# Designing a minibinder for bacterial peptide deformylase

Target, bacterial peptide deformylase: MFNIMPEQLPIVTYGNKVLRKKTKPVTEISDDLIALIDNMFYTMHEADGVGLSAPQINENISVALVDISHDEKYKDVKPLILINPEILETHGESVYKEGCLSFPELRGDVNRPKKIYLRYYDLDMKEIKEEFDELQARVIQHEIDHLNGKLFIDYFTLDMLTESKLLLSNIKKRNIDTRYPILK

Starting binder: METFKDFLREYLKDLSDEETEKIWKELKEKMKGYKELFEKVEKRGGFMKVLFPFLPEEIKIKFVKKMLEYLKENSKDNEELKEFIEAILKKKE

In silico complex, binder last:
Amino acid sequence: MFNIMPEQLPIVTYGNKVLRKKTKPVTEISDDLIALIDNMFYTMHEADGVGLSAPQINENISVALVDISHDEKYKDVKPLILINPEILETHGESVYKEGCLSFPELRGDVNRPKKIYLRYYDLDMKEIKEEFDELQARVIQHEIDHLNGKLFIDYFTLDMLTESKLLLSNIKKRNIDTRYPILK
Amino acid sequence: METFKDFLREYLKDLSDEETEKIWKELKEKMKGYKELFEKVEKRGGFMKVLFPFLPEEIKIKFVKKMLEYLKENSKDNEELKEFIEAILKKKE
């Protein structure tokens, strides 16, 4: 069932246990799931995000969205709807300064594989295997980590965590201002 | 951009392009007294533009039916428009 107007869902921020759970796989494509994905796209776009995972809107299911098309360099890159994604192979490495809607104002360098070979399912539950690189591969890996209870701060050095300690504490206490709603 | 037109064309894809265009033009004509309502439906179509191509066929049909039902429910003073919308809805029953 569709709502005529999509909803902007509150973002789950660091400190909430759902961000540390391994998600449950999707076994069927229901009307409720389609409505959720519709709201997730709206939420991601309104927050100016390039990726969003279901745990970030308090749903423990293996669904993530990636849309880097607002970046001028990637305006022709189609968005991705990733059902039950799994990285099969990785190649190379690169460092990129990442951010996350669940960690408002926090950014940090993260080293990840440069290219990935990914298996995922579409909204007909058909299996797709595809190679990704560059920014798209970077965002996909960030979002898949969310589906496995892994957060980008898990890659931070001790120095980076020390520098971020006050901000992380404020995020946990919901003592932050954001341009998008957060789950209280 | 006429995203609702595109969704309606998908809904009516068993008809020729000429027949679908005729239905669309007649719907627009009958909606002249409901400009704000029509614009709201078109805006909703704009938000759905990204997701719609990925939807299973049956879900695409449900979405278009919901938009048409919304138009019907919010144009209650116009029996001719209501009947026209009902005729469109029945094409996929």

All structures and binding changes here are computed predictions, not laboratory measurements.

## Pro56 to Lys

The binder's loop residue Pro56 rests against target Leu123. How does a lysine candidate compare with the reference, initially the starting binder?

Result: It is predicted to bind more weakly, with no reliable docking position. Proline's rigid ring may hold the loop in shape.

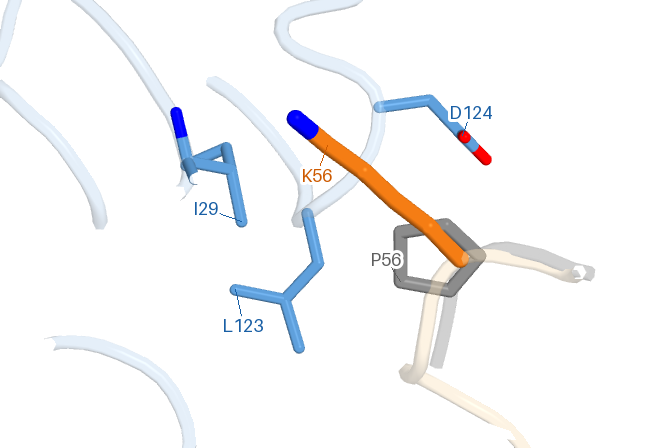
Pro56 to Lys, overlaid on the earlier pose, with the old side chain gray, the new one orange and target Ile29, Leu123 and Asp124 blue. Here and below, any dashes link polar atoms that lie close in one sampled model; only those that persist from model to model count as bonds in the text.

## Tyr70 to Trp

Binder Tyr70, in helix 4, lies against target Ile4. How does tryptophan affect recognition?

Result: Predicted recognition is essentially the same, so the reference stays. Tryptophan also touches Ile4, suggesting that either aromatic ring can cover it.

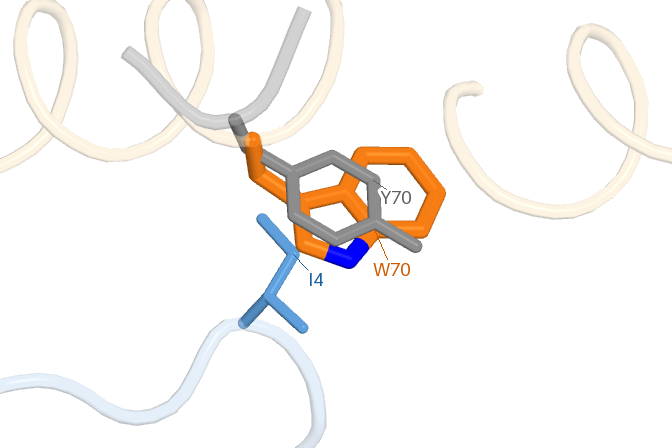
Tyr70 to Trp beside target Ile4.

## Arg44 to Lys

Binder Arg44, in helix 3, hydrogen-bonds to the target backbone at Asn3 and Ile4, touches Ile4, Met5 and Pro6, and forms a salt bridge with Asp38. Would lysine hurt binding?

Result: Yes, it is predicted to hurt, and the docking becomes uncertain. Lysine keeps the charge but probably cannot bridge backbone and acid as arginine's broad guanidinium group does.

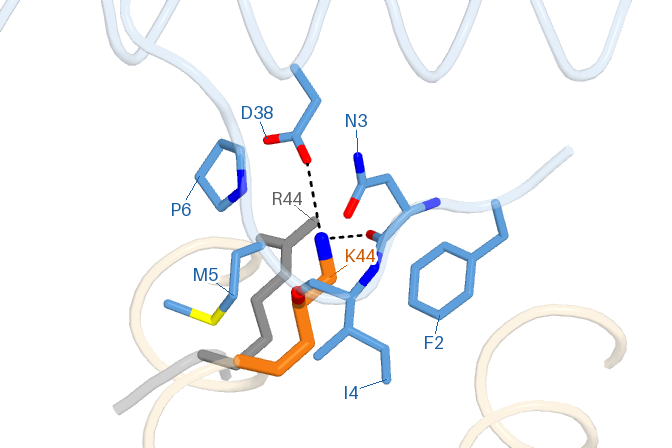
Arg44 to Lys near target Phe2 through Pro6 and Asp38.

## Leu55 to Val

The binder's loop residue Leu55 only grazes target Ile34 and Leu123. Does a valine candidate outperform the reference?

Result: No, it is predicted to underperform badly, with no dependable placement. Such light contacts do not explain the loss, though valine's branching near the backbone might distort the loop.

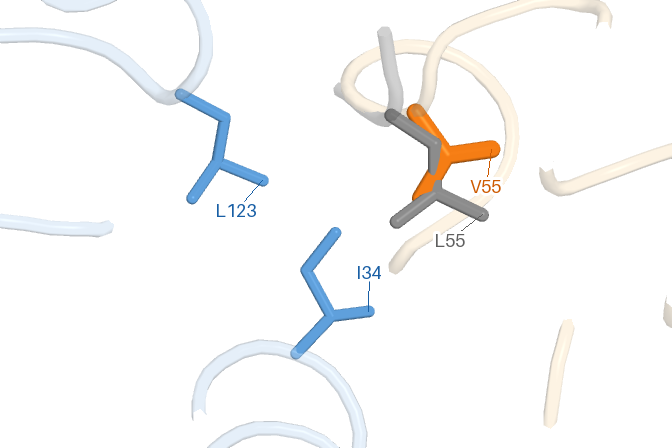
Leu55 to Val near target Ile34 and Leu123.

## Leu55 to Gly

Glycine removes the same lightly touching side chain altogether. Does affinity remain intact?

Result: No, predicted affinity drops, though less than with valine, and the docking is again uncertain. Leucine may support the loop, with a missing side chain less disruptive than an ill-fitting one.

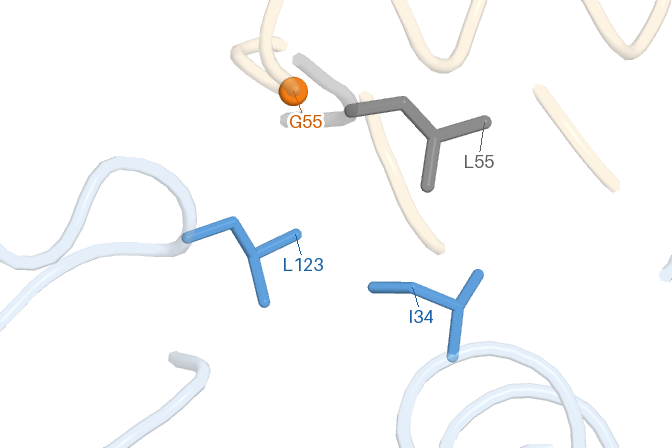
Leu55 to Gly near target Ile34 and Leu123.

## Arg44 to Leu

Nonpolar leucine replaces the binder arginine that links the target's N-terminal backbone to Asp38. What is the expected outcome?

Result: Probably much diminished binding, and no convincing complex emerges. Leucine offers neither side-chain hydrogen bonds nor charge, which may explain why it fares worse than lysine.

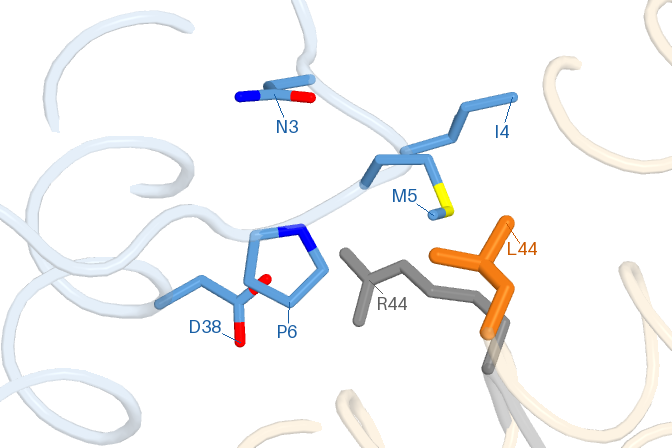
Arg44 to Leu near target Asn3 through Pro6 and Asp38.

## Lys66 to Arg

Binder Lys66, in helix 4, touches target Met1. How does an arginine candidate compare with the reference?

Result: It is predicted to bind more tightly and becomes the reference. Arg66 lies against target Phe2 and hydrogen-bonds to its backbone, plausibly securing the N-terminus. Binder Ile59 gains contact with Met1, while Arg44 loses its hydrogen bond to Ile4.

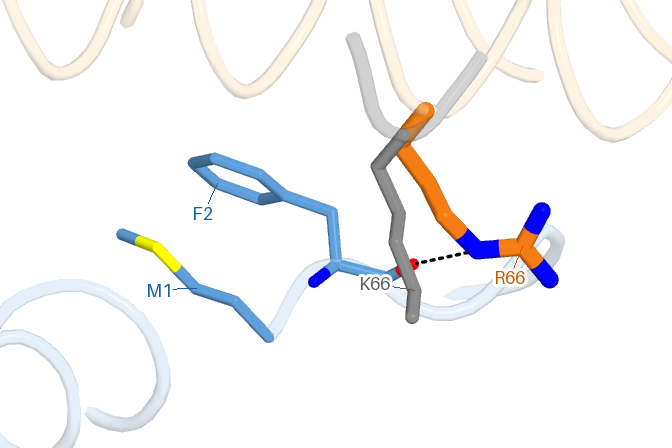
Lys66 to Arg beside target Met1 and Phe2.

## Val50 to Ile and Pro56 to Ser

Binder Val50, in helix 3, touches target Phe41 and Pro79, while Pro56 meets Leu123. How do these mutations together affect recognition?

Result: Predicted recognition suffers greatly. Ile50 keeps Pro79 but loses Phe41, as does binder Leu51, and Ser56 makes no lasting target contact. Weaker nonpolar packing may be responsible, but this candidate cannot separate the mutations.

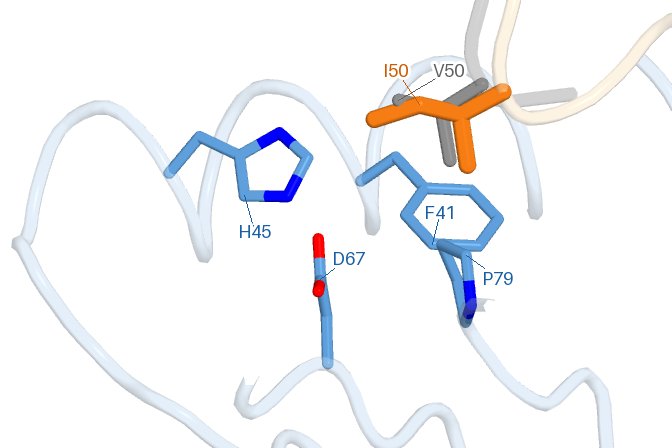
Val50 to Ile near target Phe41, His45, Asp67 and Pro79.

## Phe54 to Tyr

Binder Phe54, at the end of helix 3, sits against target Ile81. Would tyrosine hurt binding?

Result: Yes, it is predicted to hurt severely, leaving no reliable docking position. The added hydroxyl may be crowded or lack a partner on this nonpolar patch.

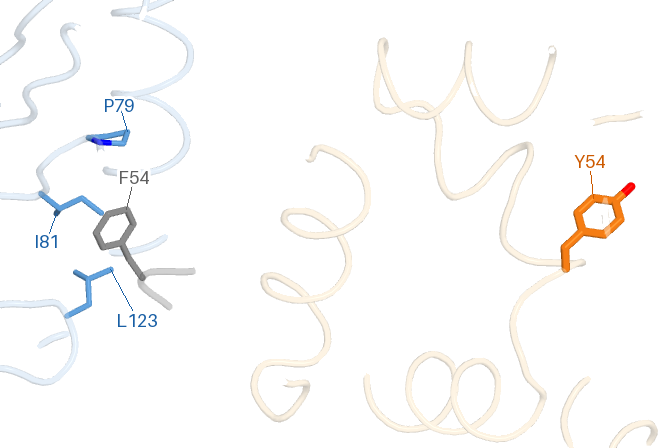
Phe54 to Tyr, overlaid on the earlier pose, near target Pro79, Ile81 and Leu123.

## Pro56 to Ser

Here serine is the only mutation, replacing the binder proline that meets target Leu123. Does this candidate outperform the reference?

Result: No, it is predicted to underperform by a wide margin. Ser56 has no stable target contact, and the binder shifts, with its Phe47 leaving Met5 and Pro6 and gaining His45. As with lysine, losing proline's rigidity and nonpolar ring is the likely cause. Serine alone could account for the paired candidate's decline, so Ile50's effect remains unknown.

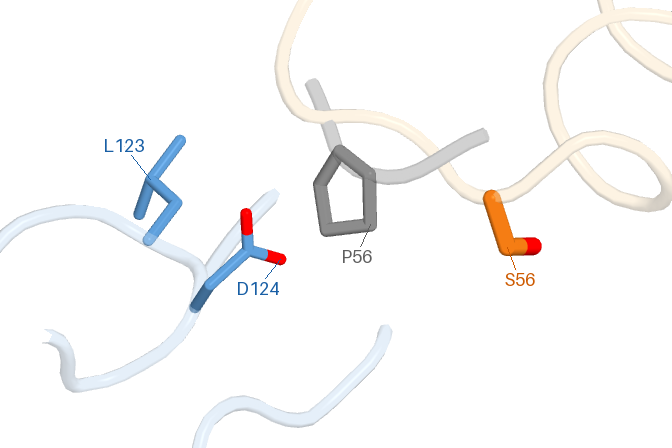
Pro56 to Ser near target Leu123 and Asp124.

## Ile59 to Ala

Binder Ile59, in helix 4, contacts target Met1 and Phe2. Does alanine leave affinity intact?

Result: Predicted affinity actually increases, making this the reference. Ala59 only brushes Met1, Phe2 and Ile34, while binder Pro56 takes over from Leu55 against Ile34. The contacts do not readily explain the gain, although alanine suits a helix better than isoleucine does.

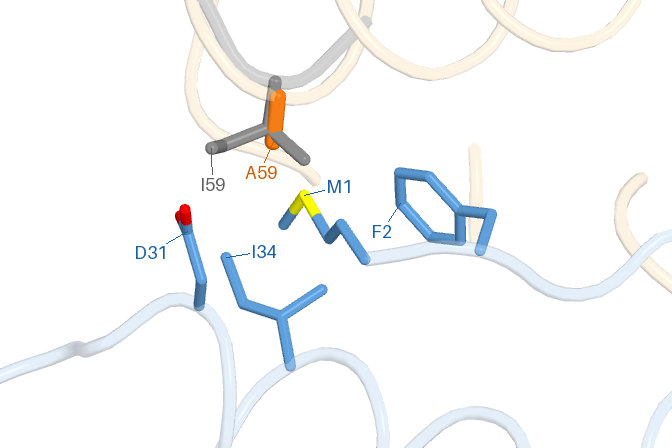
Ile59 to Ala near target Met1, Phe2, Asp31 and Ile34.

## Phe47 to Thr and Ala59 to Trp

Binder Phe47, in helix 3, touches target Met5, Pro6 and Tyr42, while Ala59 skims Met1, Phe2 and Ile34. What is the expected outcome of both mutations?

Result: Probably improved binding, and the candidate becomes the reference. Thr47 retains Pro6 and Tyr42. Trp59 spreads across Met1, Phe2, Ile29, Ser30, Asp31 and Ile34 and hydrogen-bonds to Asp31, while binder Arg66 loses its hydrogen bond to Phe2. Tryptophan's broad ring and polar NH seem suited to this mixed surface, but neither mutation can be credited alone.

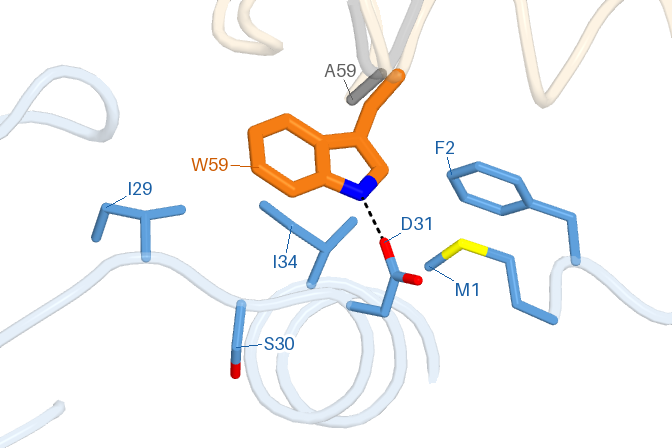
Ala59 to Trp among target Met1, Phe2, Ile29, Ser30, Asp31 and Ile34.

## Tyr70 to Gln

Binder Tyr70 still covers target Ile4. How does a glutamine candidate compare with the reference?

Result: It is predicted to bind far more weakly. Gln70 merely grazes Asn3, and binder Met67 also loses Ile4. Since tryptophan is tolerated in the starting design, this position seems to need a large ring.

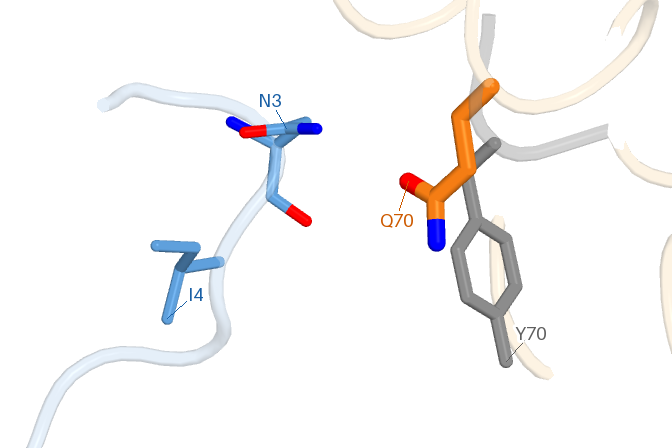
Tyr70 to Gln near target Asn3 and Ile4.

## Arg44 to Ile

Binder Arg44 now hydrogen-bonds to the backbone of target Asn3, touches Ile4 and Pro6, and pairs with Asp38. How does isoleucine affect recognition?

Result: Predicted recognition suffers sharply. Ile44 touches Ile4 and Met5, but the hydrogen bond and salt bridge disappear. Nonpolar contact apparently cannot replace them.

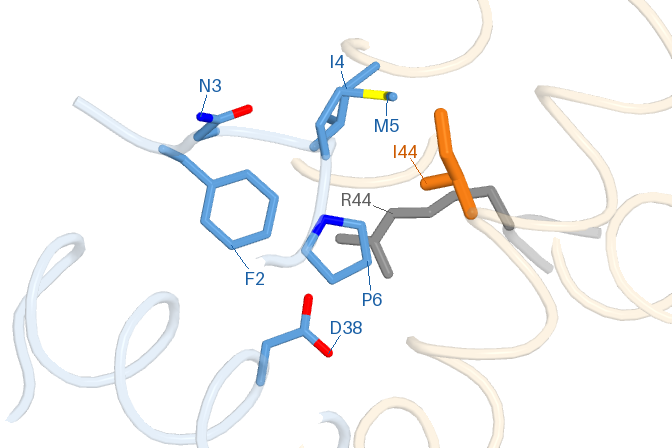
Arg44 to Ile near target Phe2 through Pro6 and Asp38.

## Trp59 to Ile

Binder Trp59 spans target Met1, Phe2, Ile29 through Asp31 and Ile34. Would restoring isoleucine hurt binding?

Result: Yes, it is predicted to hurt greatly. Ile59 keeps Met1, Phe2 and Ile34 but loses Ile29 through Asp31, including the hydrogen bond. With Thr47 unchanged, this isolates tryptophan's advantage over isoleucine, probably owed to its reach and ring NH.

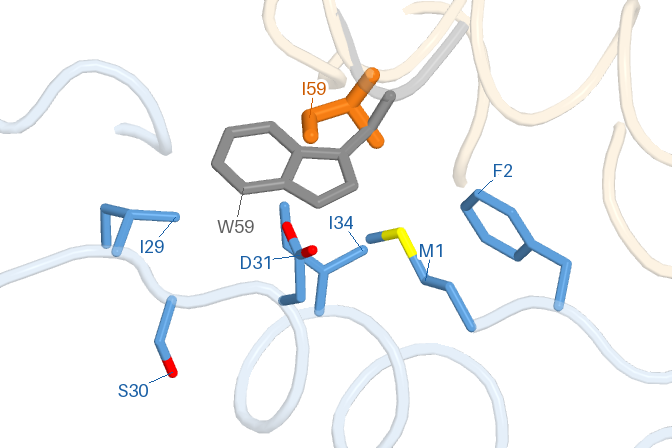
Trp59 to Ile among target Met1, Phe2, Ile29, Ser30, Asp31 and Ile34.

## Arg44 to Lys, with Thr47, Trp59 and Arg66 present

Binder Arg44 links the backbone of target Asn3 to Asp38. In this setting, does a lysine candidate outperform the reference?

Result: No, it is predicted to underperform markedly. Lys44 keeps the salt bridge and touches Ile4 and Met5, but the backbone hydrogen bond is gone, and binder Trp59 loses Met1 and Phe2. Charge alone appears insufficient to hold the target's N-terminus.

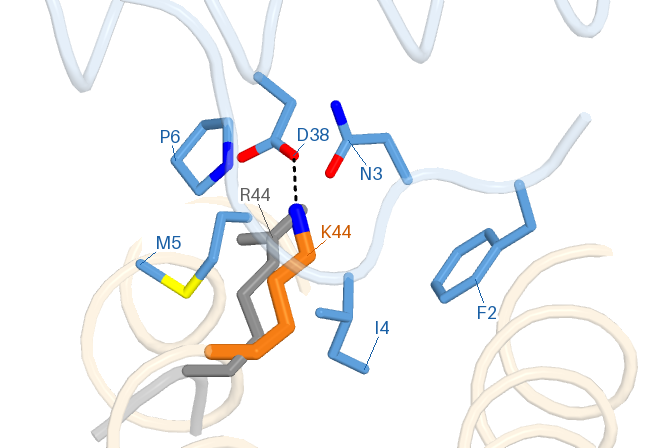
Arg44 to Lys near target Phe2 through Pro6 and Asp38.

## Arg66 to Ala

Binder Arg66 lies against target Phe2. Does alanine leave affinity intact?

Result: Yes, predicted affinity is about the same, and the reference stays. Ala66 hardly reaches Phe2. Arginine may matter less now that its hydrogen bond is gone and Trp59 also covers Phe2.

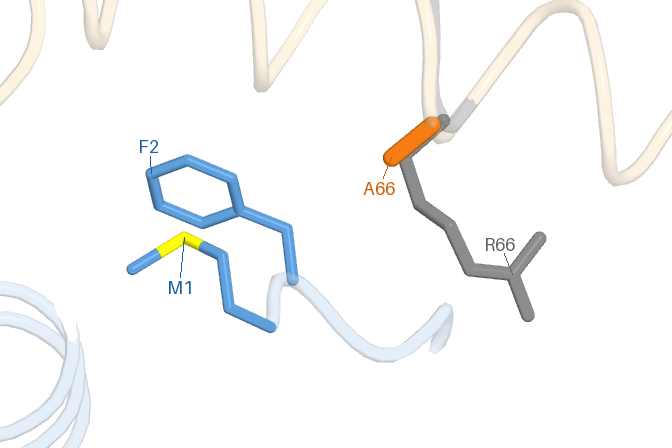
Arg66 to Ala near target Met1 and Phe2.

## The best design

The best design carries Phe47 to Thr, Ile59 to Trp and Lys66 to Arg. It is predicted to bind far better than the starting binder, with a confidently modelled interface.

Final binder: METFKDFLREYLKDLSDEETEKIWKELKEKMKGYKELFEKVEKRGGTMKVLFPFLPEEWKIKFVKRMLEYLKENSKDNEELKEFIEAILKKKE

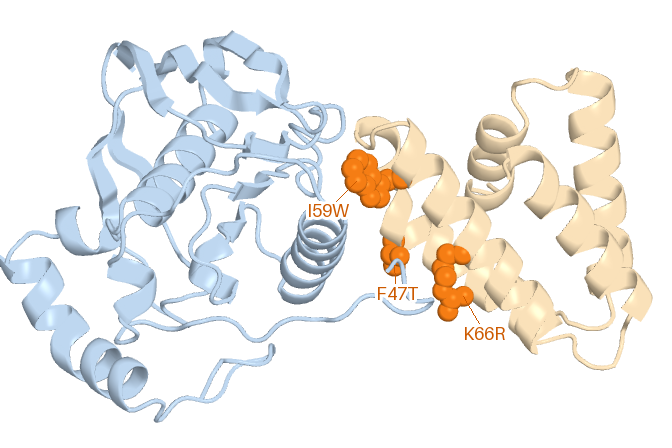
The final complex, with the target pale blue, the binder pale orange and the mutated side chains as orange spheres.

## What this target wants

The predictions favor a binder that holds the target's N-terminal segment against the neighboring helix. Binder position 44 needs arginine, linking the Asn3 backbone to Asp38. Position 59 does best with tryptophan, covering Phe2 and Ile34 while hydrogen-bonding to Asp31, and position 70 wants an aromatic ring over Ile4.

They also favor keeping Phe54 against target Ile81, along with Leu55 and Pro56 in the loop beside Ile34 and Leu123. Binder Val50 and Leu51 cover target Phe41 and Thr47 meets Pro6 and Tyr42, though none is tested alone. Position 66 tolerates alanine in the final setting.

The mutations to avoid are lysine or aliphatic residues at 44, tyrosine at 54, valine or glycine at 55, lysine or serine at 56, isoleucine at 59 and glutamine at 70.